# Varying an antibody Fv against Actinodefensin-associated protein B

The target is Actinodefensin-associated protein B from Actinomycetes: MSTVKLAPQVTLTRLTYGGAVLMNGVNLAIAECDEAQTVAIDELLAGGVLEGQLAQVLIAAGWVVMSDAG

The starting Fv, numbered sequentially along each chain: VH: EVQLVQSGAEVKKPGASVKVSCKASGYTFIDAAVHWVRQAPGQGLEWIGGIIPLRGITKYRQKFQGRVTMTADTSTSTVYMELSSLRSEDTAVYYCARVMKSKIKLRTSITLDVWGQGTLVTVSS VL: DVQVTQSPSSLSASVGDRVTITCRSSQSLLDLSGTNHLSWYLHKPGKAPQLLIYEASSRASGVPDRFSGSGSGTDFTLTISSLQPEDFATYYCMQSFSPSLTFGQGTKVEIK

Structure prediction before any mutation:
Amino acid sequence: MSTVKLAPQVTLTRLTYGGAVLMNGVNLAIAECDEAQTVAIDELLAGGVLEGQLAQVLIAAGWVVMSDAG
Amino acid sequence: EVQLVQSGAEVKKPGASVKVSCKASGYTFIDAAVHWVRQAPGQGLEWIGGIIPLRGITKYRQKFQGRVTMTADTSTSTVYMELSSLRSEDTAVYYCARVMKSKIKLRTSITLDVWGQGTLVTVSS
Amino acid sequence: DVQVTQSPSSLSASVGDRVTITCRSSQSLLDLSGTNHLSWYLHKPGKAPQLLIYEASSRASGVPDRFSGSGSGTDFTLTISSLQPEDFATYYCMQSFSPSLTFGQGTKVEIK
């Protein structure tokens, strides 16, 4: 079962009023995440299932990368 | 209304430094990247670098590495570009520009949707 | 770095003419999600540059519908369907596929 982690150049910054921002330190790309997206990303990074459109979009856009088990 | 307002024209001697400011209004400053682009007389547009104010993350074009420093002051919603060791070739109009914010996509293309009015920097002996 | 080359470098045209400007990239600007990382800008002397087209074909807010963008991968086109007096300017494409952004050399559209 594959998991994902943030790409090495990517940071996720959670906002105090809810939501988060993904930032790419190499190309300076930014993606704003609403509260629902932030929760889904948190669950995905905590080892959630890679099914669904969000994981595919995050991988394709380079925000996350596949992680080897243990 | 989204605006970027730049500091006024500067005249400098070779070897000096210049610091141009770019004050942002009308949007969430800290999470939108700002890039700097210049145009020398008779030349096209040339990218210098960019900054994300939230974390102060910068990227510079290689030819400016070591001579350019970009900073952000979140308390005044202002970014700065400082260019040192000025030469006559650095005479140009310098623009700041904001990266367009994607409303729905997690995928972003870097696009410069709002530009400052430009700052003429003249380097003369 | 990714290079982008515009053609022509300059052209003369009359009000009402259809104008076509091309931008060719040294490598594909199409990412895995299907987005082309190419934008078009208008620049007049003494004025700030203005975004016209983003992601190859999307018109920016407030841009008249006489401006359209097309193409994918390495070959892109900006079309002005009926040139207006305010459209005499220099036009630039910009690639943002690589971390170092690159503009084309510009296409000057002059009044005949």
């Amino acid at each position: 079962m594959s998991t994902v982690k943030l790409a090495p150049q990517v940071t996720l910054t959670r906002l105090t009023y809810g939501g988060a921002v993904l930032m790419n330190g190499v190309n300076l790309a930014i993606a704003e995440c609403d509260e629902a997206q932030t929760v889904a990303i948190d669950e995905l990074l905590a080892g959630g299932v890679l099914e669904g459109q969000l994981a595919q979009v995050l991988i394709a856009a380079g925000w996350v990368v596949m992680s080897d088990a243990g | 209304e989204v605006q970027l307002v730049q500091s006024g024209a500067e005249v400098k001697k070779p070897g000096a430094s210049v610091k141009v400011s770019c004050k942002a209004s009308g949007y969430t400053f800290i999470d939108a990247a700002v890039h700097w682009v210049r145009q020398a007389p008779g030349q096209g547009l040339e990218w210098i670098g960019g900054i994300i104010p939230l974390r102060g993350i910068t990227k510079y074009r290689q030819k400016f590495q070591g001579r350019v420093t970009m900073t952000a002051d979140t308390s005044t919603s202002t970014v700065y570009m400082e260019l040192s060791s000025l030469r006559s070739e650095d005479t140009a109009v310098y623009y700041c520009a904001r990266v367009m914010k994607s409303k729905i996509k997690l995928r972003t293309s870097i696009t410069l949707d709002v530009w400052g009015q430009g700052t003429l920097v003249t380097v003369s002996s | 770095d990714v290079q982008v080359t515009q053609s022509p470098s300059s052209l003369s045209a009359s009000v009402g003419d259809r104008v076509t400007i091309t931008c060719r990239s040294s490598q594909s600007l199409l990412d895995l999600s299907g987005t082309n990382h190419l934008s078009w800008y208008l620049h007049k002397p003494g004025k700030a540059p203005q975004l016209l087209i983003y992601e190859a074909s999307s018109r920016a807010s407030g841009v008249p519908d006489r401006f359209s963008g097309s193409g994918s991968g390495t070959d892109f086109t900006l079309t002005i369907s009926s040139l207006q007096p305010e459209d005499f300017a220099t036009y630039y494409c910009m690639q943002s596929f690589s971390p170092s952004l690159t503009f084309g050399q510009g296409t000057k559209v002059e009044i005949k």

All structures and binding effects here are predictions from computer models, not measurements.

(1) Light-chain Ser33→Leu, in CDR-L1, is expected to enhance affinity. Serine only grazes target Ala60, whereas leucine rests against both Ala60 and Ala61. These small, nonpolar helix residues probably suit a hydrophobic partner long enough to reach them. Elsewhere, heavy-chain Ile57 gains target Met23 and heavy-chain Asp31 loses target Val21. This candidate becomes the baseline.

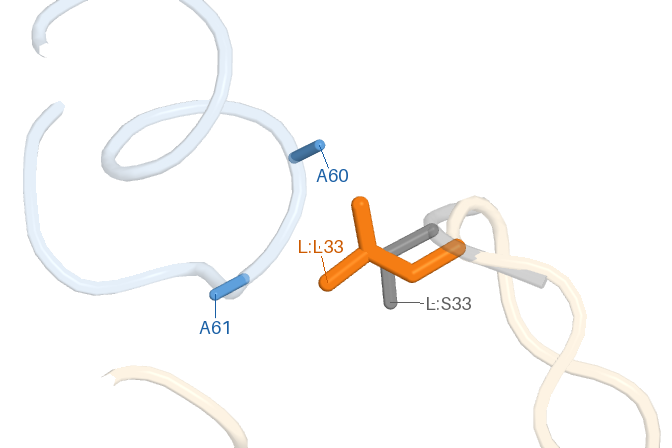
Light-chain Ser33→Leu beside target Ala60 and Ala61, with the old side chain gray, the new one orange and target residues blue. Here and below, any dashes link polar atoms that lie close in one sampled model; some don't hold up in repeat predictions, and the text doesn't count them.

(2) Heavy-chain Ile57→Ser, in CDR-H2, comes out behind the baseline in the prediction. Isoleucine lies against target Met23 and Gly25, while the small, polar serine merely brushes Leu28. The loss of nonpolar contact is the likely cost, and isoleucine stays.

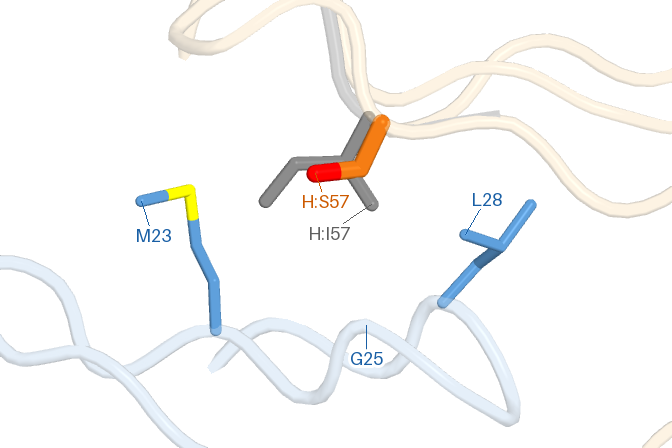
Heavy-chain Ile57→Ser with target Met23, Gly25 and Leu28.

(3) Heavy-chain His35→Phe, in CDR-H1, leaves predicted affinity about the same. Phenylalanine turns a marginal contact with target Leu28 into closer packing, but heavy-chain Ile57 loses target Gly25. The two effects may cancel, and the mutation is not kept.

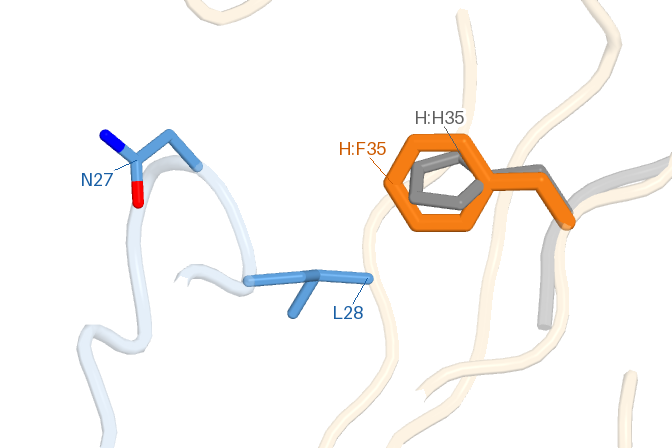
Heavy-chain His35→Phe with target Asn27 and Leu28.

(4) Heavy-chain Ile51→Phe, in CDR-H2, is expected to reduce affinity and is dropped. Either side chain scarcely reaches target Leu28, and heavy-chain Asp31 and Ile57 even gain contact with target Val21 and Leu28, respectively. The contacts do not explain the setback.

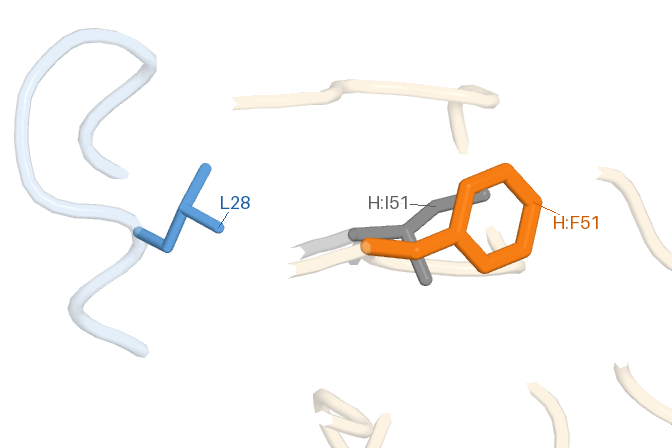
Heavy-chain Ile51→Phe with target Leu28.

(5) With heavy-chain Ile52→Met, in CDR-H2, the candidate falls far behind in the prediction. Isoleucine sits against a hydrophobic patch formed by target Met23, Leu28 and Ile30. The methionine variant cannot be placed reliably on the target, so its contacts are unknown. Since methionine is also nonpolar, the compact, branched shape of isoleucine may be what matters. The baseline stands.

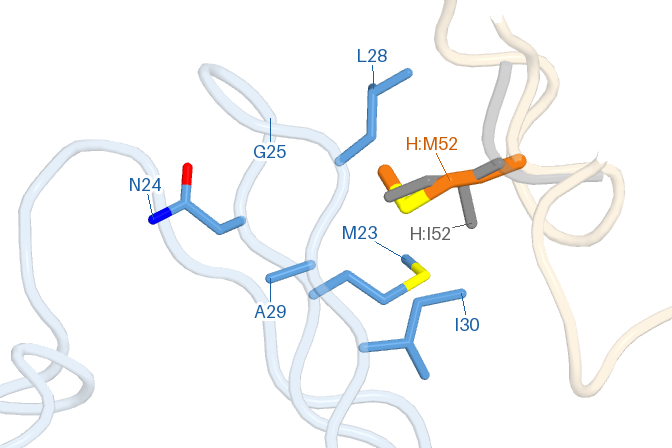
Heavy-chain Ile52→Met with target Met23, Leu28, Ile30 and their neighbors.

(6) A large drop in predicted affinity follows heavy-chain Gly50→Leu, in CDR-H2. Glycine lies just within reach of target Leu28, and leucine yields no trustworthy model of the complex. There may be no room for a bulky side chain here, and glycine is retained.

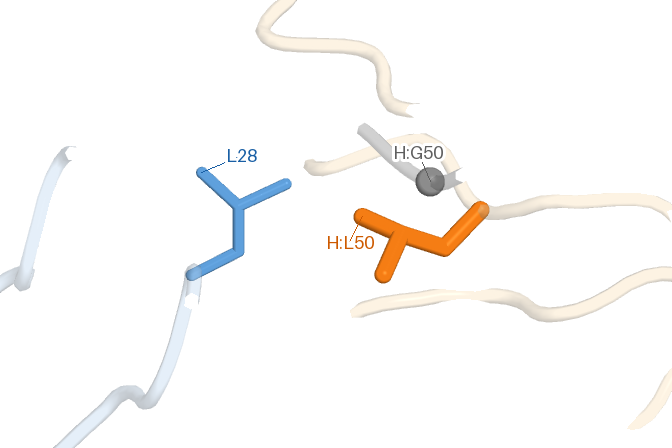
Heavy-chain Gly50→Leu with target Leu28.

(7) Heavy-chain Asp31→Leu, in CDR-H1, comes out ahead in the prediction. Aspartate holds a negative charge close to target Glu32, which is also negative. Leucine is neutral and packs against that same glutamate, so the gain plausibly comes from exchanging repulsion for contact. The mutation joins light-chain Leu33 in the baseline.

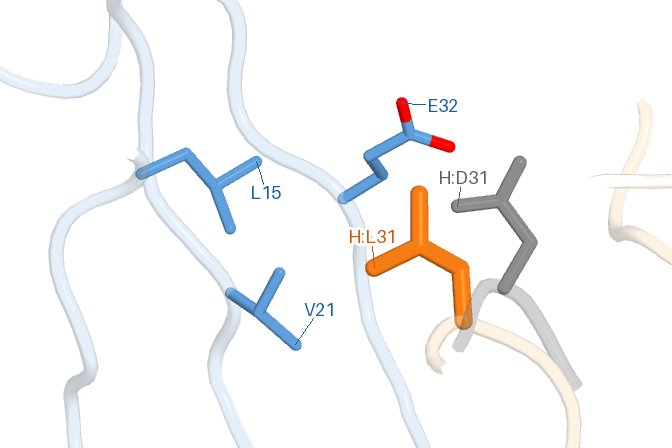
Heavy-chain Asp31→Leu with target Leu15, Val21 and Glu32.

(8) Light-chain Pro99→Ala, in CDR-L3, makes little difference to the prediction. Alanine meets the target loop at Val26 and Asn27 just as proline does, which suggests that the ring is not essential for this contact. The baseline keeps proline.

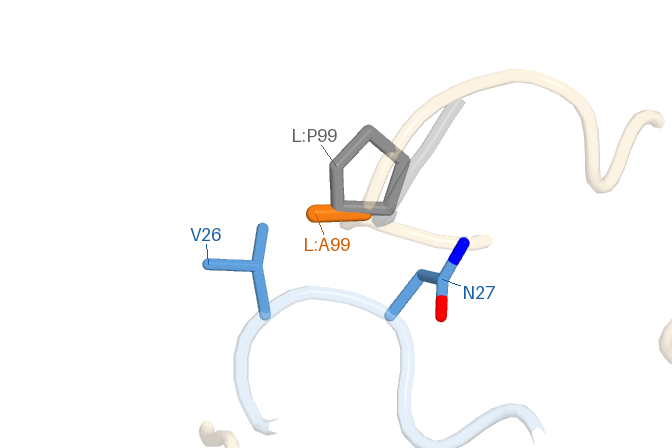
Light-chain Pro99→Ala with target Val26 and Asn27.

(9) Heavy-chain His35→Phe, now tried alongside heavy-chain Leu31, again comes out level in the prediction. The ring fits more closely against target Leu28, and heavy-chain Thr108 shifts from target Ala31 to Ala29 and Trp63. However, heavy-chain Leu31 loses target Glu32 and heavy-chain Ile57 loses target Gly25. Contacts seem to be redistributed without net benefit, and histidine stays.

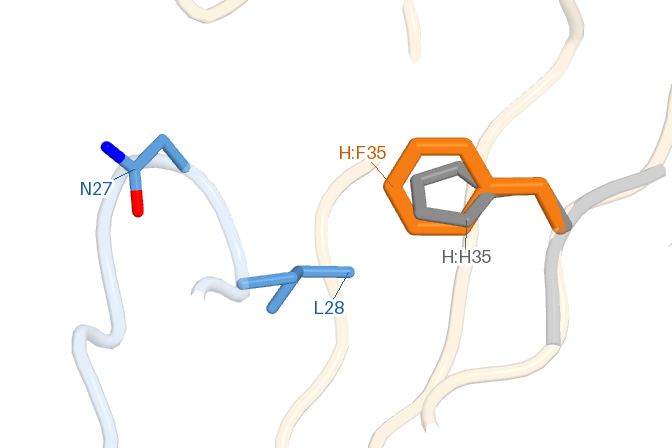
Heavy-chain His35→Phe beside target Asn27 and Leu28.

(10) Heavy-chain Leu54→His, in CDR-H2, is expected to leave affinity roughly unchanged. Leucine spans target Thr13, Val21 and Met23, of which the more polar histidine keeps only Met23. Heavy-chain Arg55 also loses its hydrogen bond to target Thr13 and its contact with Met23. Other shifts may compensate: heavy-chain Leu31 trades target Glu32 for Val21, and heavy-chain Lys105 reaches target Gln37. The candidate is set aside.

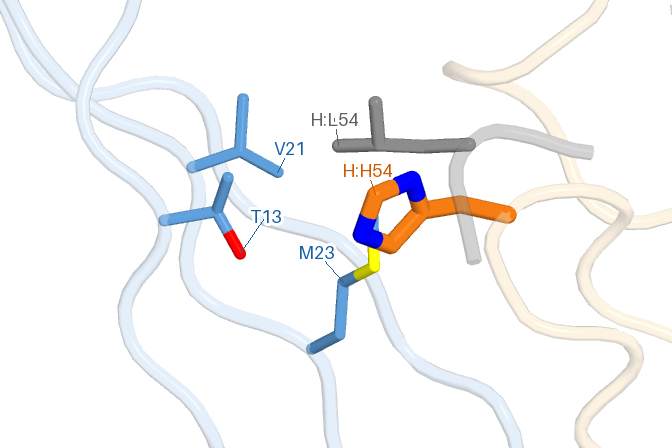
Heavy-chain Leu54→His with target Thr13, Val21 and Met23.

(11) Heavy-chain Ala33→Met, in CDR-H1, is expected to reduce affinity sharply. Alanine lightly touches target Leu28 and Ile30, while methionine gives no dependable binding arrangement. A residue that makes little contact can still be constrained, here perhaps because a longer side chain would crowd the hydrophobic patch. Alanine remains.

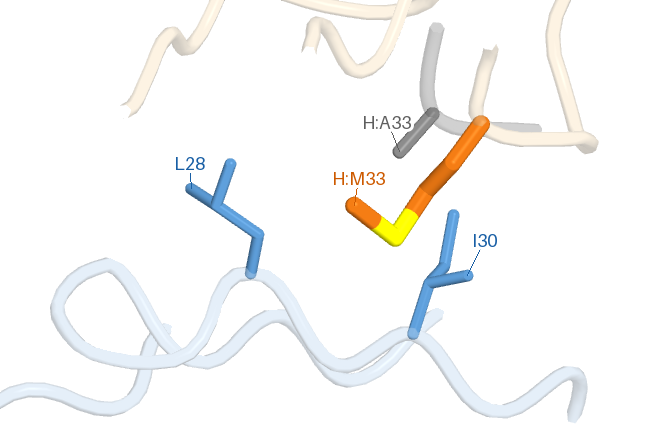
Heavy-chain Ala33→Met with target Leu28 and Ile30.

(12) The prediction hardly moves for heavy-chain Lys105→Pro, in CDR-H3. Lysine forms a salt bridge with target Asp34, whereas proline only skims Gln37 and Val57. The charge pair apparently adds little overall, as often happens when water competes for both partners. The baseline is unchanged.

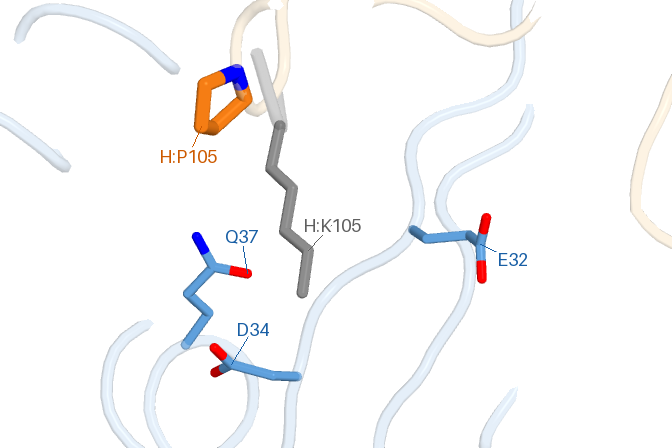
Heavy-chain Lys105→Pro with target Glu32, Asp34 and Gln37.

(13) Heavy-chain Ile52→Phe comes out far behind in the prediction and is rejected. The ring retains target Met23 and Ile30 but gives up Leu28. Heavy-chain Leu54 also loses target Met23, and the salt bridge from heavy-chain Lys105 to target Asp34 breaks. New contacts from heavy-chain Leu31, Ile57 and Thr108 to target Leu15, Leu28 and Trp63, respectively, do not rescue the candidate. Together with the methionine result, this suggests that the site needs a particular shape as well as hydrophobicity.

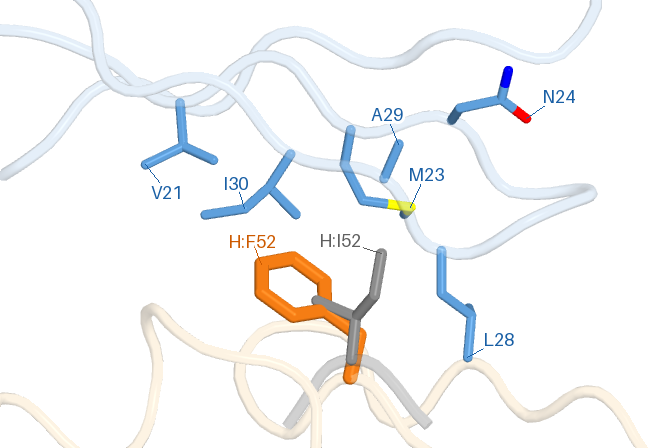
Heavy-chain Ile52→Phe with target Met23, Leu28, Ile30 and nearby residues.

(14) Heavy-chain Thr108→Ser, in CDR-H3, has no clear effect on predicted affinity. Threonine leans on target Ala31, while serine, a methyl group smaller, makes only faint contact with Ala29, Ile30 and Trp63. That methyl seems to contribute little in this baseline, which keeps threonine.

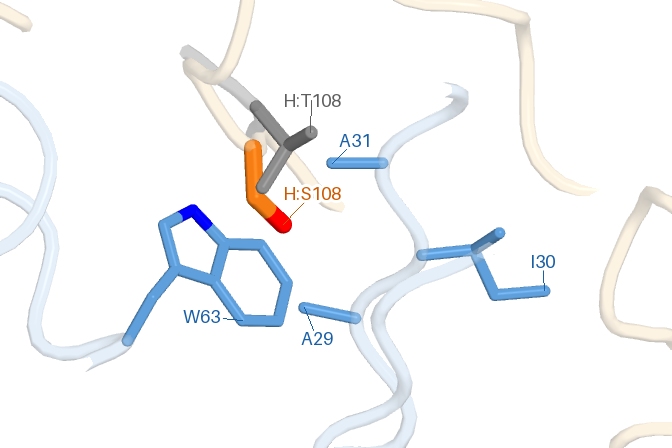
Heavy-chain Thr108→Ser with target Ala29, Ile30, Ala31 and Trp63.

(15) Heavy-chain Ala32→Met, in CDR-H1, roughly ties with the baseline in the prediction and is not adopted. Both residues only graze target Ile30, so the extra length adds no packing. Unlike neighboring heavy-chain position 33, this site appears to have room for methionine.

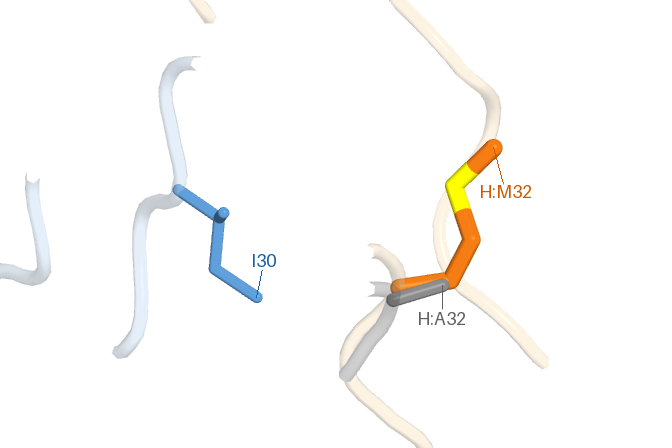
Heavy-chain Ala32→Met with target Ile30.

(16) For heavy-chain Lys59→His, in CDR-H2, expected affinity stays about the same. Histidine preserves the contact with target Leu28 and adds Val26, while heavy-chain Thr108 moves from target Ala31 to Ala29 and Trp63. Touching more residues brings no evident advantage here, and lysine stays.

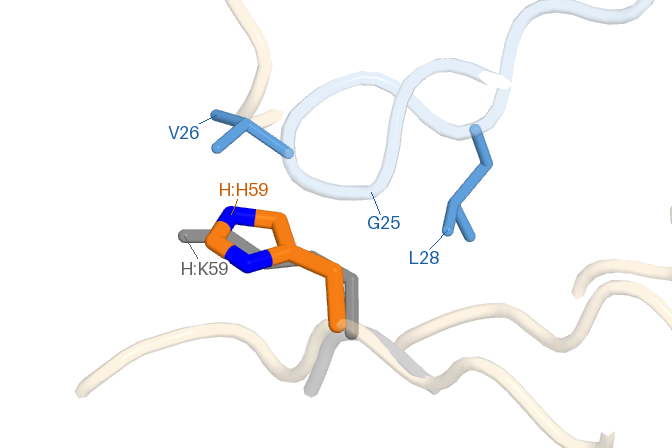
Heavy-chain Lys59→His with target Gly25, Val26 and Leu28.

(17) Heavy-chain Arg107→Gly, in CDR-H3, is expected to enhance affinity. Arginine has no consistent partner on the target, and glycine only just reaches target Ile30 and Trp63. Heavy-chain Thr108 exchanges target Ala31 for Ala29 and Trp63, and light-chain Pro99 loses target Asn27. The same threonine shift occurs in candidates with no predicted gain, so it is not a sufficient explanation. Shedding a bulky, charged side chain or freeing the backbone may help the loop settle. Glycine enters the baseline.

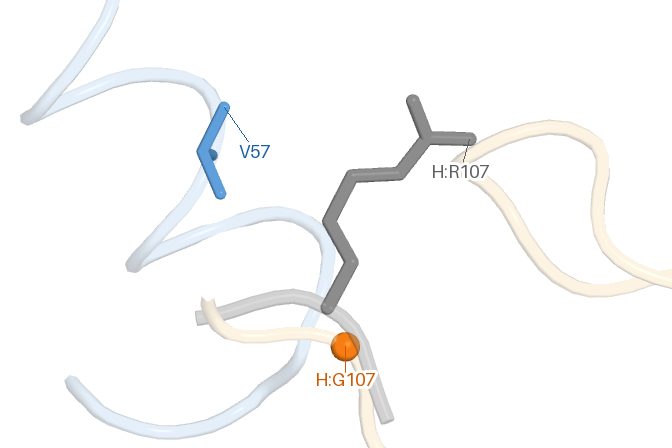
Heavy-chain Arg107→Gly with target Val57.

(18) Light-chain Leu33→Phe comes out behind in the prediction. In this baseline leucine lies along target Val57, Ala60 and Ala61, and phenylalanine meets the same residues, so the contacts alone do not account for the difference. A rigid, flat ring may fit this helix surface less well. Leucine is kept.

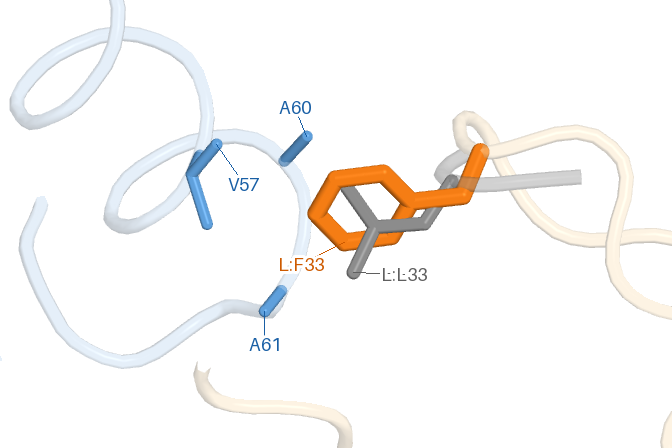
Light-chain Leu33→Phe with target Val57, Ala60 and Ala61.

The best design combines heavy-chain Asp31→Leu/Arg107→Gly with light-chain Ser33→Leu and comes out far ahead of the starting Fv in the prediction: VH: EVQLVQSGAEVKKPGASVKVSCKASGYTFILAAVHWVRQAPGQGLEWIGGIIPLRGITKYRQKFQGRVTMTADTSTSTVYMELSSLRSEDTAVYYCARVMKSKIKLGTSITLDVWGQGTLVTVSS VL: DVQVTQSPSSLSASVGDRVTITCRSSQSLLDLLGTNHLSWYLHKPGKAPQLLIYEASSRASGVPDRFSGSGSGTDFTLTISSLQPEDFATYYCMQSFSPSLTFGQGTKVEIK

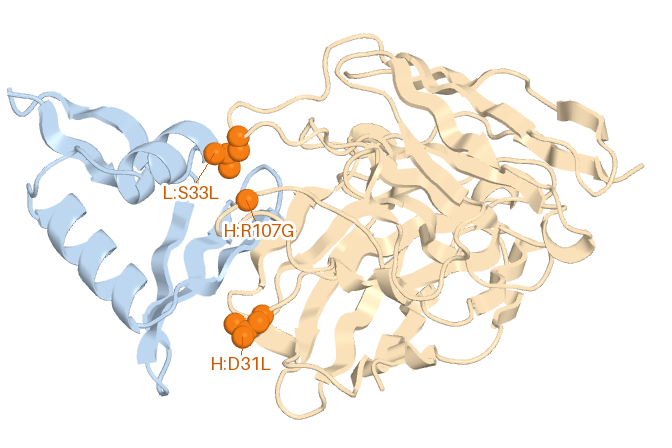
The whole final complex, with the target pale blue, the binder pale orange and the side chains that differ from the start as orange spheres.

Against this target, the predictions favor a closely fitted nonpolar surface over Met23, Leu28 and Ile30. Heavy-chain Ile52 appears central, supported by a hydrophobic residue at heavy-chain position 57 and by small ones at 33 and 50. They also favor leucine at light-chain position 33 against the target helix, a neutral leucine at heavy-chain position 31 beside target Glu32, and glycine at heavy-chain position 107. The modelled interface includes a salt bridge from heavy-chain Lys101 to target Glu32, and hydrogen bonds from heavy-chain Arg55 to target Thr13 and from the heavy-chain Leu106 backbone to target Trp63, though none of these binder residues is varied.

The changes to avoid, by these predictions, are methionine or phenylalanine at heavy-chain position 52, bulk at heavy-chain positions 33 and 50, serine at heavy-chain position 57, and a negative charge near target Glu32. Phenylalanine is also disfavored at heavy-chain position 51 and light-chain position 33, where a smaller, branched side chain fares better.